The starting design was an 88-residue minibinder with three helices and long connecting loops, lying across the strands and loops of the gliding motility lipoprotein GldH from a Flavobacteriales bacterium.

Target sequence, possibly one domain of the protein: MTNRHVFITALVTLTLFVSSCDQEQFFFEAKVIEQGEWPLDYSPFFSFNTTDTSSYLDFYLDIRNNEKYRYRNIYTFIDMTFPNGRQLKDTIHFPNMATSDGAWTGKGIGGSYDNSILYKSRKKLPLPGDYKIKVTHAMRDTVLVGIEKVGIHIDLHNAK

Starting binder sequence: ESEEDEIEEAEDEFMKDDTEDDTVLTEEEILGLPPPLPGGGGAPASEEGRRFFVREFLERQAARQLRRALAPIRKRLRRLRRRLRRLQ

Computed backbone of the complex, before any changes:
Amino acid sequence: MTNRHVFITALVTLTLFVSSCDQEQFFFEAKVIEQGEWPLDYSPFFSFNTTDTSSYLDFYLDIRNNEKYRYRNIYTFIDMTFPNGRQLKDTIHFPNMATSDGAWTGKGIGGSYDNSILYKSRKKLPLPGDYKIKVTHAMRDTVLVGIEKVGIHIDLHNAK
Amino acid sequence: ESEEDEIEEAEDEFMKDDTEDDTVLTEEEILGLPPPLPGGGGAPASEEGRRFFVREFLERQAARQLRRALAPIRKRLRRLRRRLRRLQ
Repeated sequence: MTNRHVFITALVTLTLFVSSCDQEQFFFEAKVIEQGEWPLDYSPFFSFNTTDTSSYLDFYLDIRNNEKYRYRNIYTFIDMTFPNGRQLKDTIHFPNMATSDGAWTGKGIGGSYDNSILYKSRKKLPLPGDYKIKVTHAMRDTVLVGIEKVGIHIDLHNAK
Repeated sequence: ESEEDEIEEAEDEFMKDDTEDDTVLTEEEILGLPPPLPGGGGAPASEEGRRFFVREFLERQAARQLRRALAPIRKRLRRLRRRLRRLQ
């Protein structure tokens, strides 16, 4: 009697603990930019498969910069290929990687700063299947110095 | 086909620009991007990087404006196709 009660209680407690730990993340991946030097001809590539066309999603571009980054802003080209082969080609501008006086706005310590940039909000995927996202830097440099990571994360939109 | 109309409608809704700036930039404004950090020099420009940036930026801007202009027409066309299918 007592062992079964303790076991059931522990199982229920563990289940609740695991449930409360998960964020509503739909997709996350990041690519390391070798030596913090992002070539114009390198386009980090992300793919996922889904059958979910009913959830509302928020799309984020994740950029980690370091102290060597020379601009206040960043432009990227983000290309999304749908399962039917149709493409959405976007230009995403983030104007505030630094304040007007040059302080980095990204989160972090030790000289690396993480920026999460919402670029699509409360969107449903139009069809099930394989999606592909490609990110290219759109700055004037053939090699963009001071970018350590490029990623995409997609969260379930929590409308409150 | 009604399935293609539903997919087209969902694609149009996904592509709708809710959080993006509507600004249309001229080539001169594009060439002035990106701004440097205050008190620092700008990054060295490369001709290859500038040409790639300007061409892609302009093409993507034009495609975005065309998509916005065509959205109401595509919606009306879907409505008419639905009406025609009901007659058959």

The binder's first helix set Phe14 among the target's Phe59, Met80, Phe82 and Leu88. A binder loop ran along target residues Arg70 to Asn73, and the third helix crossed the strands bearing the target's Phe77 and Asp79. All structures, and all verdicts on whether binding strengthened, weakened or held, came from computation rather than experiment. Each variant was built on the current lead and compared with it.

The first variant, E11I+R60F, was strongly disfavored by the calculation. In the first helix, Ile11 gave up glutamate's salt bridge to target Arg86 and hydrogen bond to Asn84, while reaching Leu127. In the third helix, Phe60 lost arginine's salt bridge to target Asp79 and hydrogen bond to the Asp90 backbone. Both edits removed polar contacts, so this variant alone could not assign the blame.

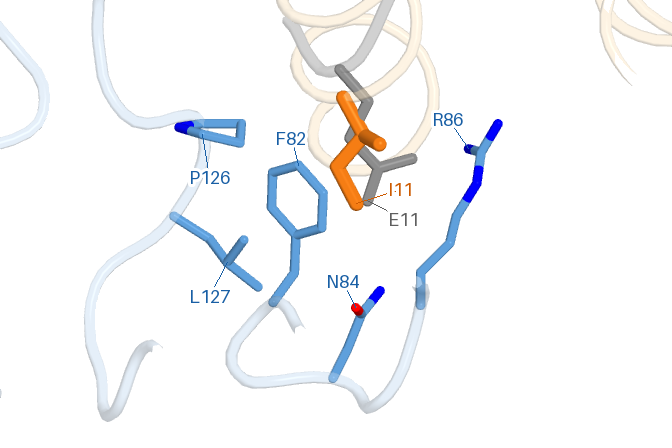
E11I beside target Phe82, Asn84, Arg86, Pro126 and Leu127, with the old side chain gray, the new one orange and the target's residues blue. These views use one predicted model apiece and draw its polar contacts as dashes; a bond that most other predictions lack is treated as absent in the text.

K16V, just past the first helix, left predicted affinity about where it was. Both lysine and valine hydrogen-bonded to target Lys123 through the backbone, which probably made the side chain unimportant. The starting design remained the current lead.

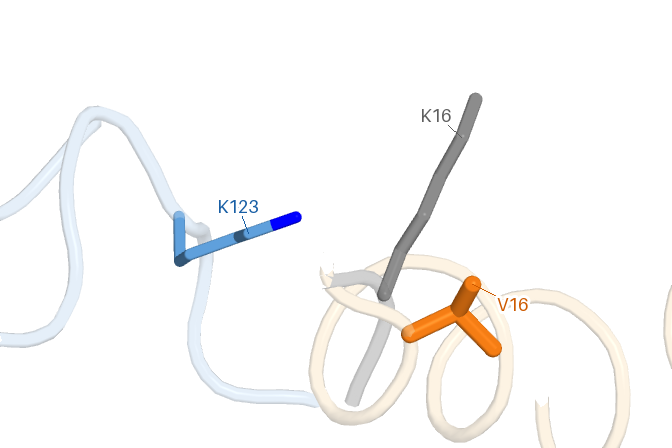
K16V next to target Lys123.

E11M outperformed the starting design in silico and became the current lead. Met11 lost the polar bonds to target Asn84 and Arg86 but still lay against Phe82, Arg86 and Pro126, and binder Ile7 now met target Leu127. A flexible, nonpolar side chain apparently suited this largely greasy patch better than a charge did.

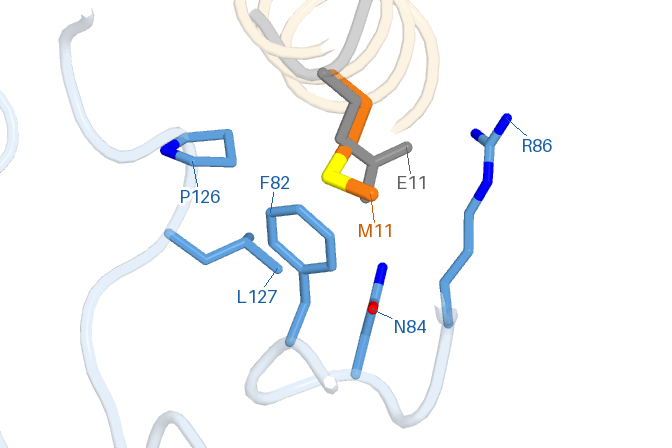
E11M with target Phe82, Asn84, Arg86, Pro126 and Leu127.

With E29K+A43F, predicted affinity fell sharply. In the second helix, Lys29 lost the backbone hydrogen bond that Glu29 had made to target Arg140, while loop residue 43 moved from target Arg70 to Arg140. Binder Pro35 also lost its backbone pairing with target Arg72. Either a positive charge near Arg140 or the new ring's bulk might have unsettled the loop.

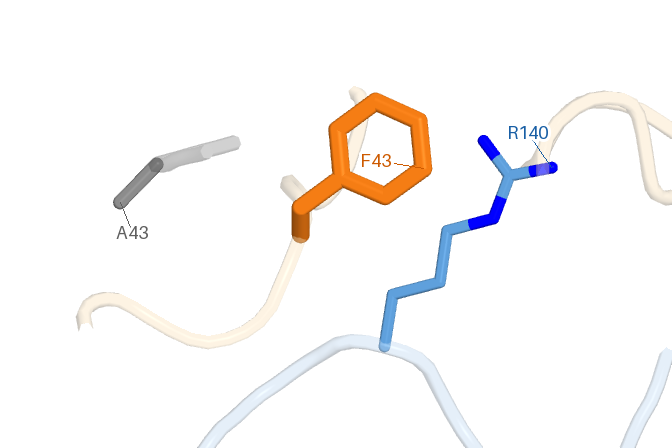
A43F near target Arg140, with the old binder laid onto the new pose.

M15W+R74D was expected to hurt considerably. Trp15, in the first helix, touched the same target residues as methionine had, Phe82, Arg86 and Leu88, but neighboring Phe14 lost target Lys124 and Leu125. In the third helix, Asp74 removed a positive charge from near target Arg86 and made no lasting contact. The large indole may have crowded Phe14, though neither edit was tested alone.

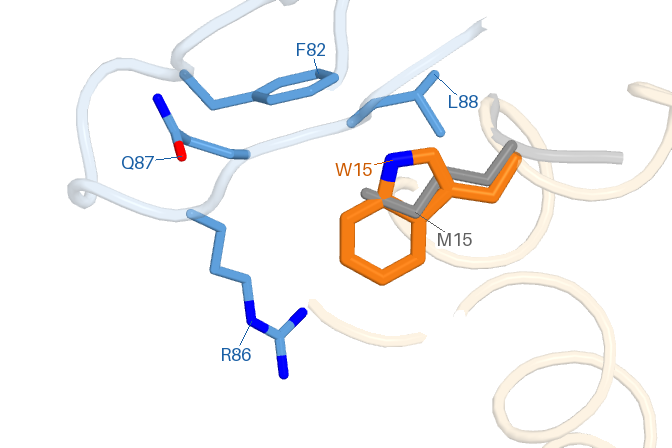
M15W with target Phe82, Arg86, Gln87 and Leu88.

The calculation favored P35R, and it was carried forward. This loop position kept its backbone pairing with target Arg72 and added a backbone hydrogen bond to Asn73. Binder Leu33 also bonded to Asn73 and settled against target Tyr75. Unlike proline, arginine has a backbone NH to donate and allows more backbone freedom, so the gain may have owed more to the main chain than to the charge.

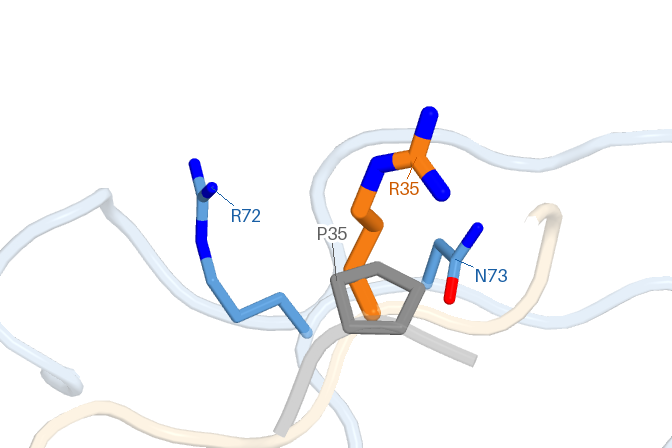
P35R alongside target Arg72 and Asn73.

E56Y underperformed the current lead in silico. Tyrosine rested on target Phe77 just as glutamate had, but Phe52, one turn away in the binder's third helix, lost target Phe77 and Thr136. The added ring seemed to displace a neighbor without finding a new partner.

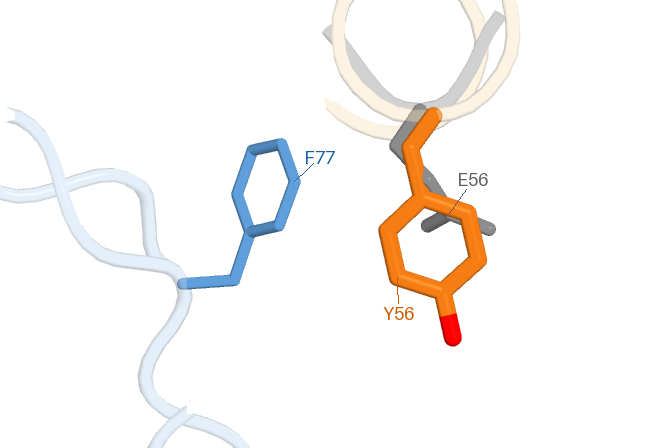
E56Y against target Phe77.

Predicted affinity also fell with R60L. Leucine kept the contacts with target Phe77 and Lys89, but could form neither the salt bridge to Asp79 nor the hydrogen bond to the Asp90 backbone. Those bonds apparently outweighed any repulsion between arginine and Lys89. This also made R60F the likelier culprit in the first variant.

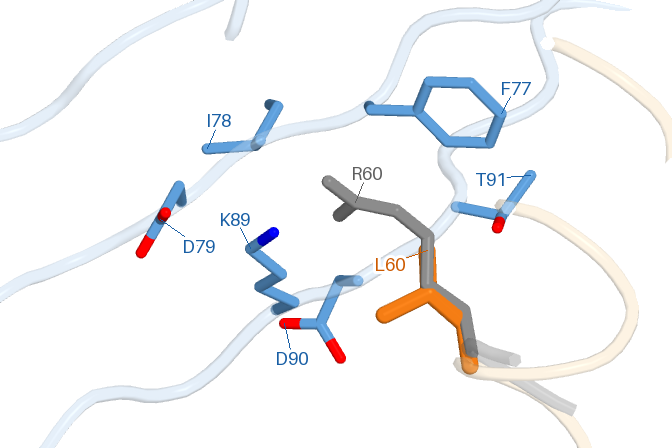
R60L with target Phe77, Ile78, Asp79, Lys89, Asp90 and Thr91.

E48M made no appreciable difference to the calculation and was not kept. Glu48, in the third helix, had only grazed target Leu40 and Thr142, and methionine found no steady partner. At this fringe of the interface, a nonpolar side chain seemed to have little to bury.

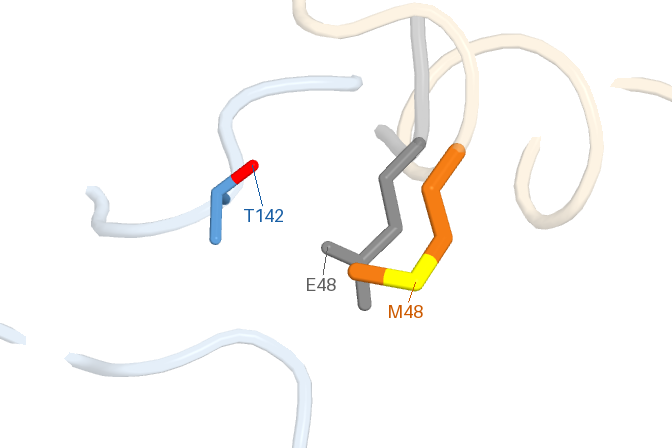
E48M near target Thr142.

F14M+E56T underperformed by a wide margin in silico. Met14 still reached target Phe59 and Phe82 and added a backbone hydrogen bond to Lys120, but lost Met80, Leu88, Leu125 and Pro126. Thr56 kept its contact with target Phe77. The underfilled hydrophobic pocket was the more plausible cause, though the threonine could have contributed.

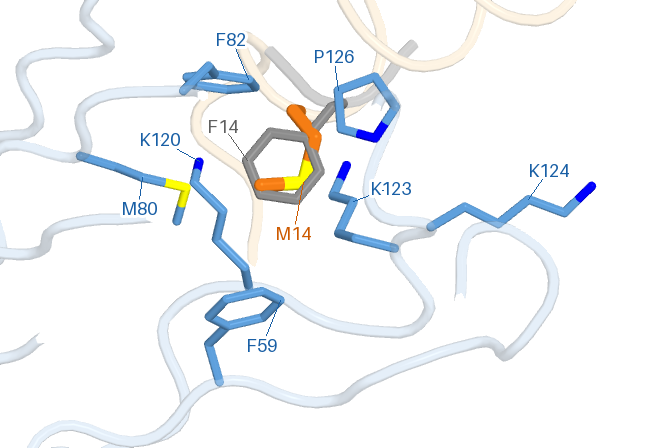
F14M among target Phe59, Met80, Phe82, Lys120, Lys123, Lys124 and Pro126.

For M11L, predicted affinity held roughly level. Leucine no longer touched target Arg86 but still covered Phe82 and Pro126, suggesting that nonpolar contact with those rings was what counted. Methionine stayed in the current lead.

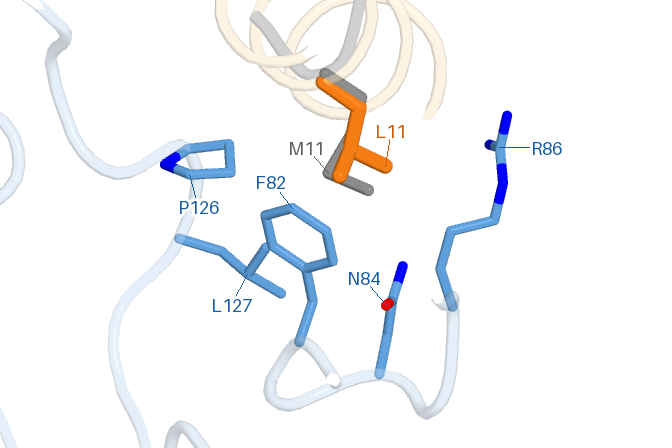
M11L with target Phe82, Asn84, Arg86, Pro126 and Leu127.

D18K+P36L, a pair of loop edits, was expected neither to help nor to hurt. Lys18 lost aspartate's salt bridge to target Lys123 and hydrogen bond to the Ser121 backbone. Leu36 leaned on target Arg70 and Tyr71, which proline had only brushed. The effects may have cancelled, or both may have been small, and neither edit was retained.

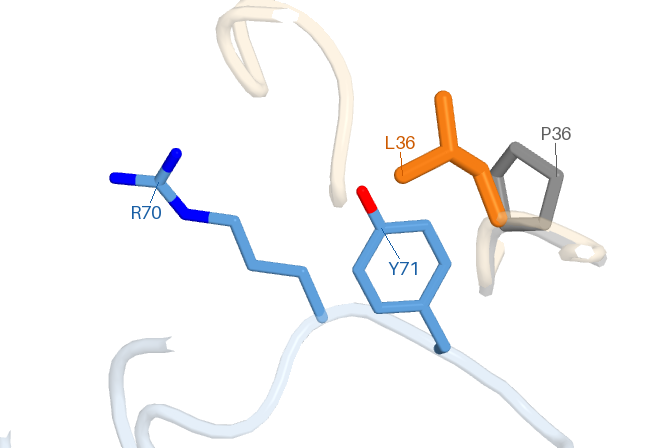
P36L beside target Arg70 and Tyr71.

F53Y, in the third helix, was disfavored by the calculation. Tyrosine kept target Ala138 and Arg140 and added Met139, but in the binder's loop Leu33 lost target Tyr75 and Leu37 lost Arg72. The hydroxyl gained no hydrogen bond, and making room for it may have disturbed the loop.

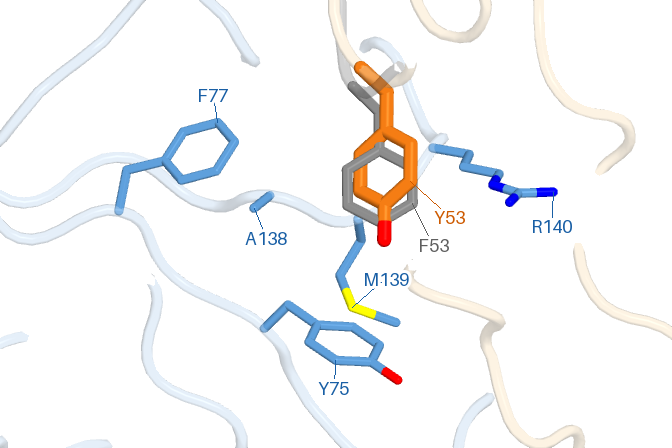
F53Y with target Tyr75, Phe77, Ala138, Met139 and Arg140.

E48D performed on a par with the current lead in silico. The shorter acid lost even the faint contact with target Leu40 and Thr142. As with methionine, the position appeared to contribute little, and glutamate stayed.

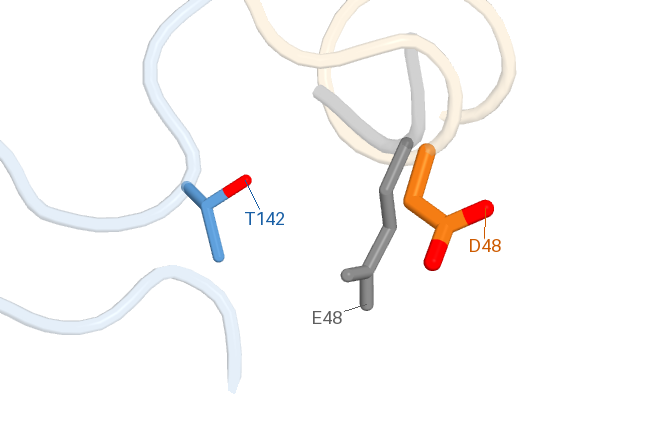
E48D near target Thr142.

R35P+R67L brought a steep fall in predicted affinity. Restoring proline removed that position's backbone hydrogen bonds to target Arg72 and Asn73, along with the bond from binder Leu33 to Asn73. In the third helix, Leu67 scarcely reached target Leu88, on which arginine had rested. The result agreed with the earlier gain from P35R, although R67L may have deepened the loss.

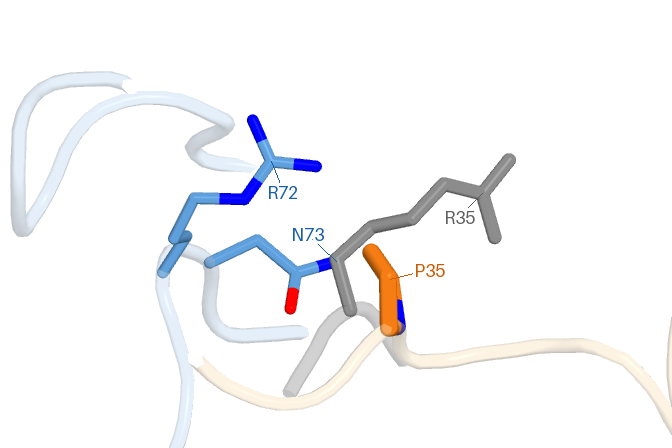
R35P alongside target Arg72 and Asn73.

The calculation was indifferent to L37H, so leucine remained. Histidine preserved the loop's backbone pairing with target Arg70 and its contacts with Tyr71 and Trp104. It gave up Arg72 but hydrogen-bonded to the backbone of target Gly102, apparently an even trade.

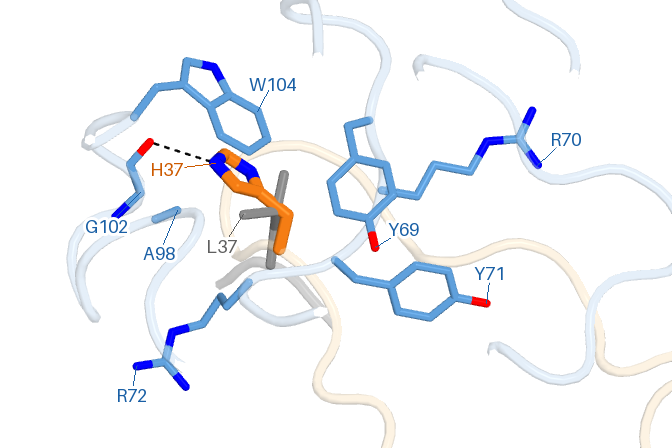
L37H among target Tyr69, Arg70, Tyr71, Arg72, Ala98, Gly102 and Trp104.

Predicted affinity rose with P34W+F53V, which became the current lead. In the loop, Trp34 kept proline's contacts with target Tyr71, Met139 and Arg140 and added a hydrogen bond to the Ala138 backbone, presumably from its indole NH. Val53 left target Arg140, kept Ala138 and picked up Leu40 and Phe77, while binder Phe57 also reached Phe77. Shrinking one side chain may have made room for enlarging the other, but neither edit could be credited alone.

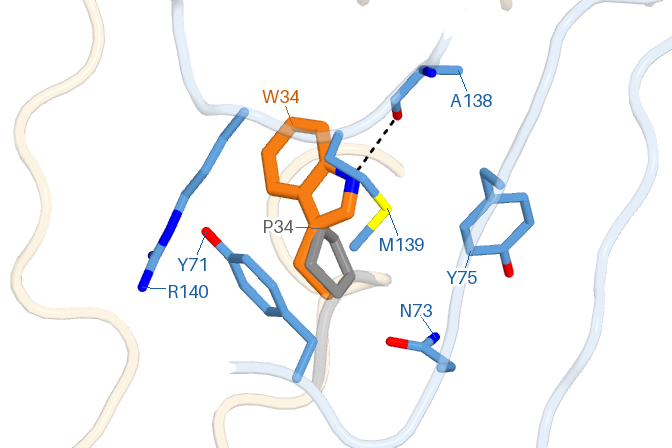
P34W with target Tyr71, Asn73, Tyr75, Ala138, Met139 and Arg140.

V53W was expected to hurt and was not adopted. Tryptophan lost target Phe77 and Ala138 and turned toward Met139 and Arg140, where binder Trp34 already lay. Together with the tyrosine result, this suggested that the position had little room for anything larger than phenylalanine.

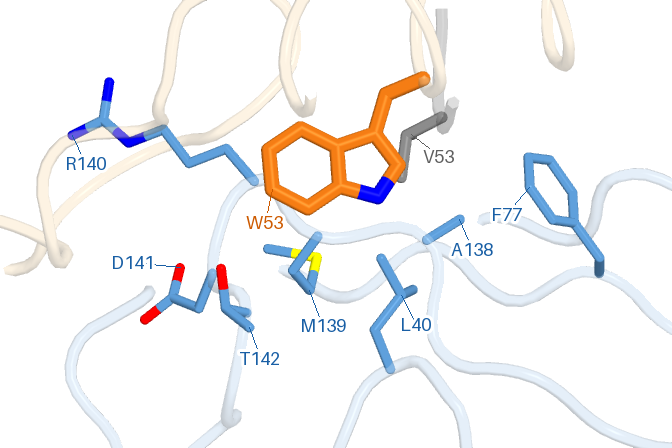
V53W with target Leu40, Phe77, Ala138, Met139, Arg140, Asp141 and Thr142.

The best design overall therefore carried E11M+P34W+P35R+F53V. It far outperformed the starting design in silico, and its interface was predicted with confidence.

Final binder sequence: ESEEDEIEEAMDEFMKDDTEDDTVLTEEEILGLWRPLPGGGGAPASEEGRRFVVREFLERQAARQLRRALAPIRKRLRRLRRRLRRLQ

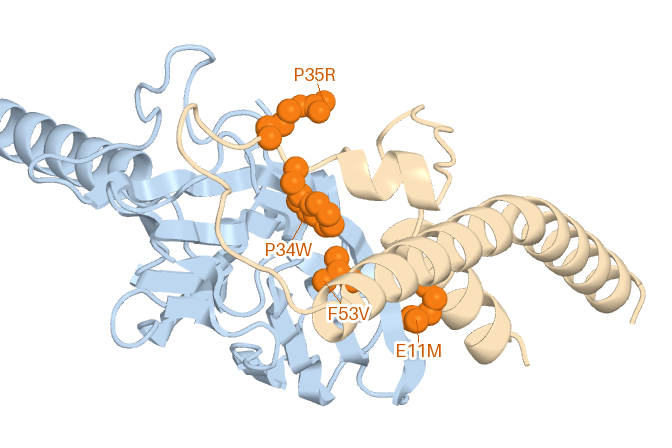
The whole final complex, with the target pale blue, the binder pale orange and the side chains that differ from the start as orange spheres.

Taken together, the predictions favored a binder that held GldH in three places. In the first helix, they favored methionine or leucine at position 11, against target Phe82 and Pro126, and were consistent with Phe14 being needed to fill the pocket around target Phe59, Met80 and Leu88. In the loop, they favored backbone hydrogen bonds along target Arg70 to Asn73, with arginine rather than proline at position 35 and either leucine or histidine at 37. In the third helix, they favored Arg60 paired with target Asp79, and a compact Val53 in combination with the loop's Trp34, both beside target Ala138.

Binder positions 16 and 48 tolerated the substitutions tried. The calculations argued against a nonpolar side chain at 60, tyrosine or tryptophan at 53, and tyrosine at 56. They also cautioned against shrinking Phe14 or adding large rings at 15 and 43, although those edits were seen only in pairs.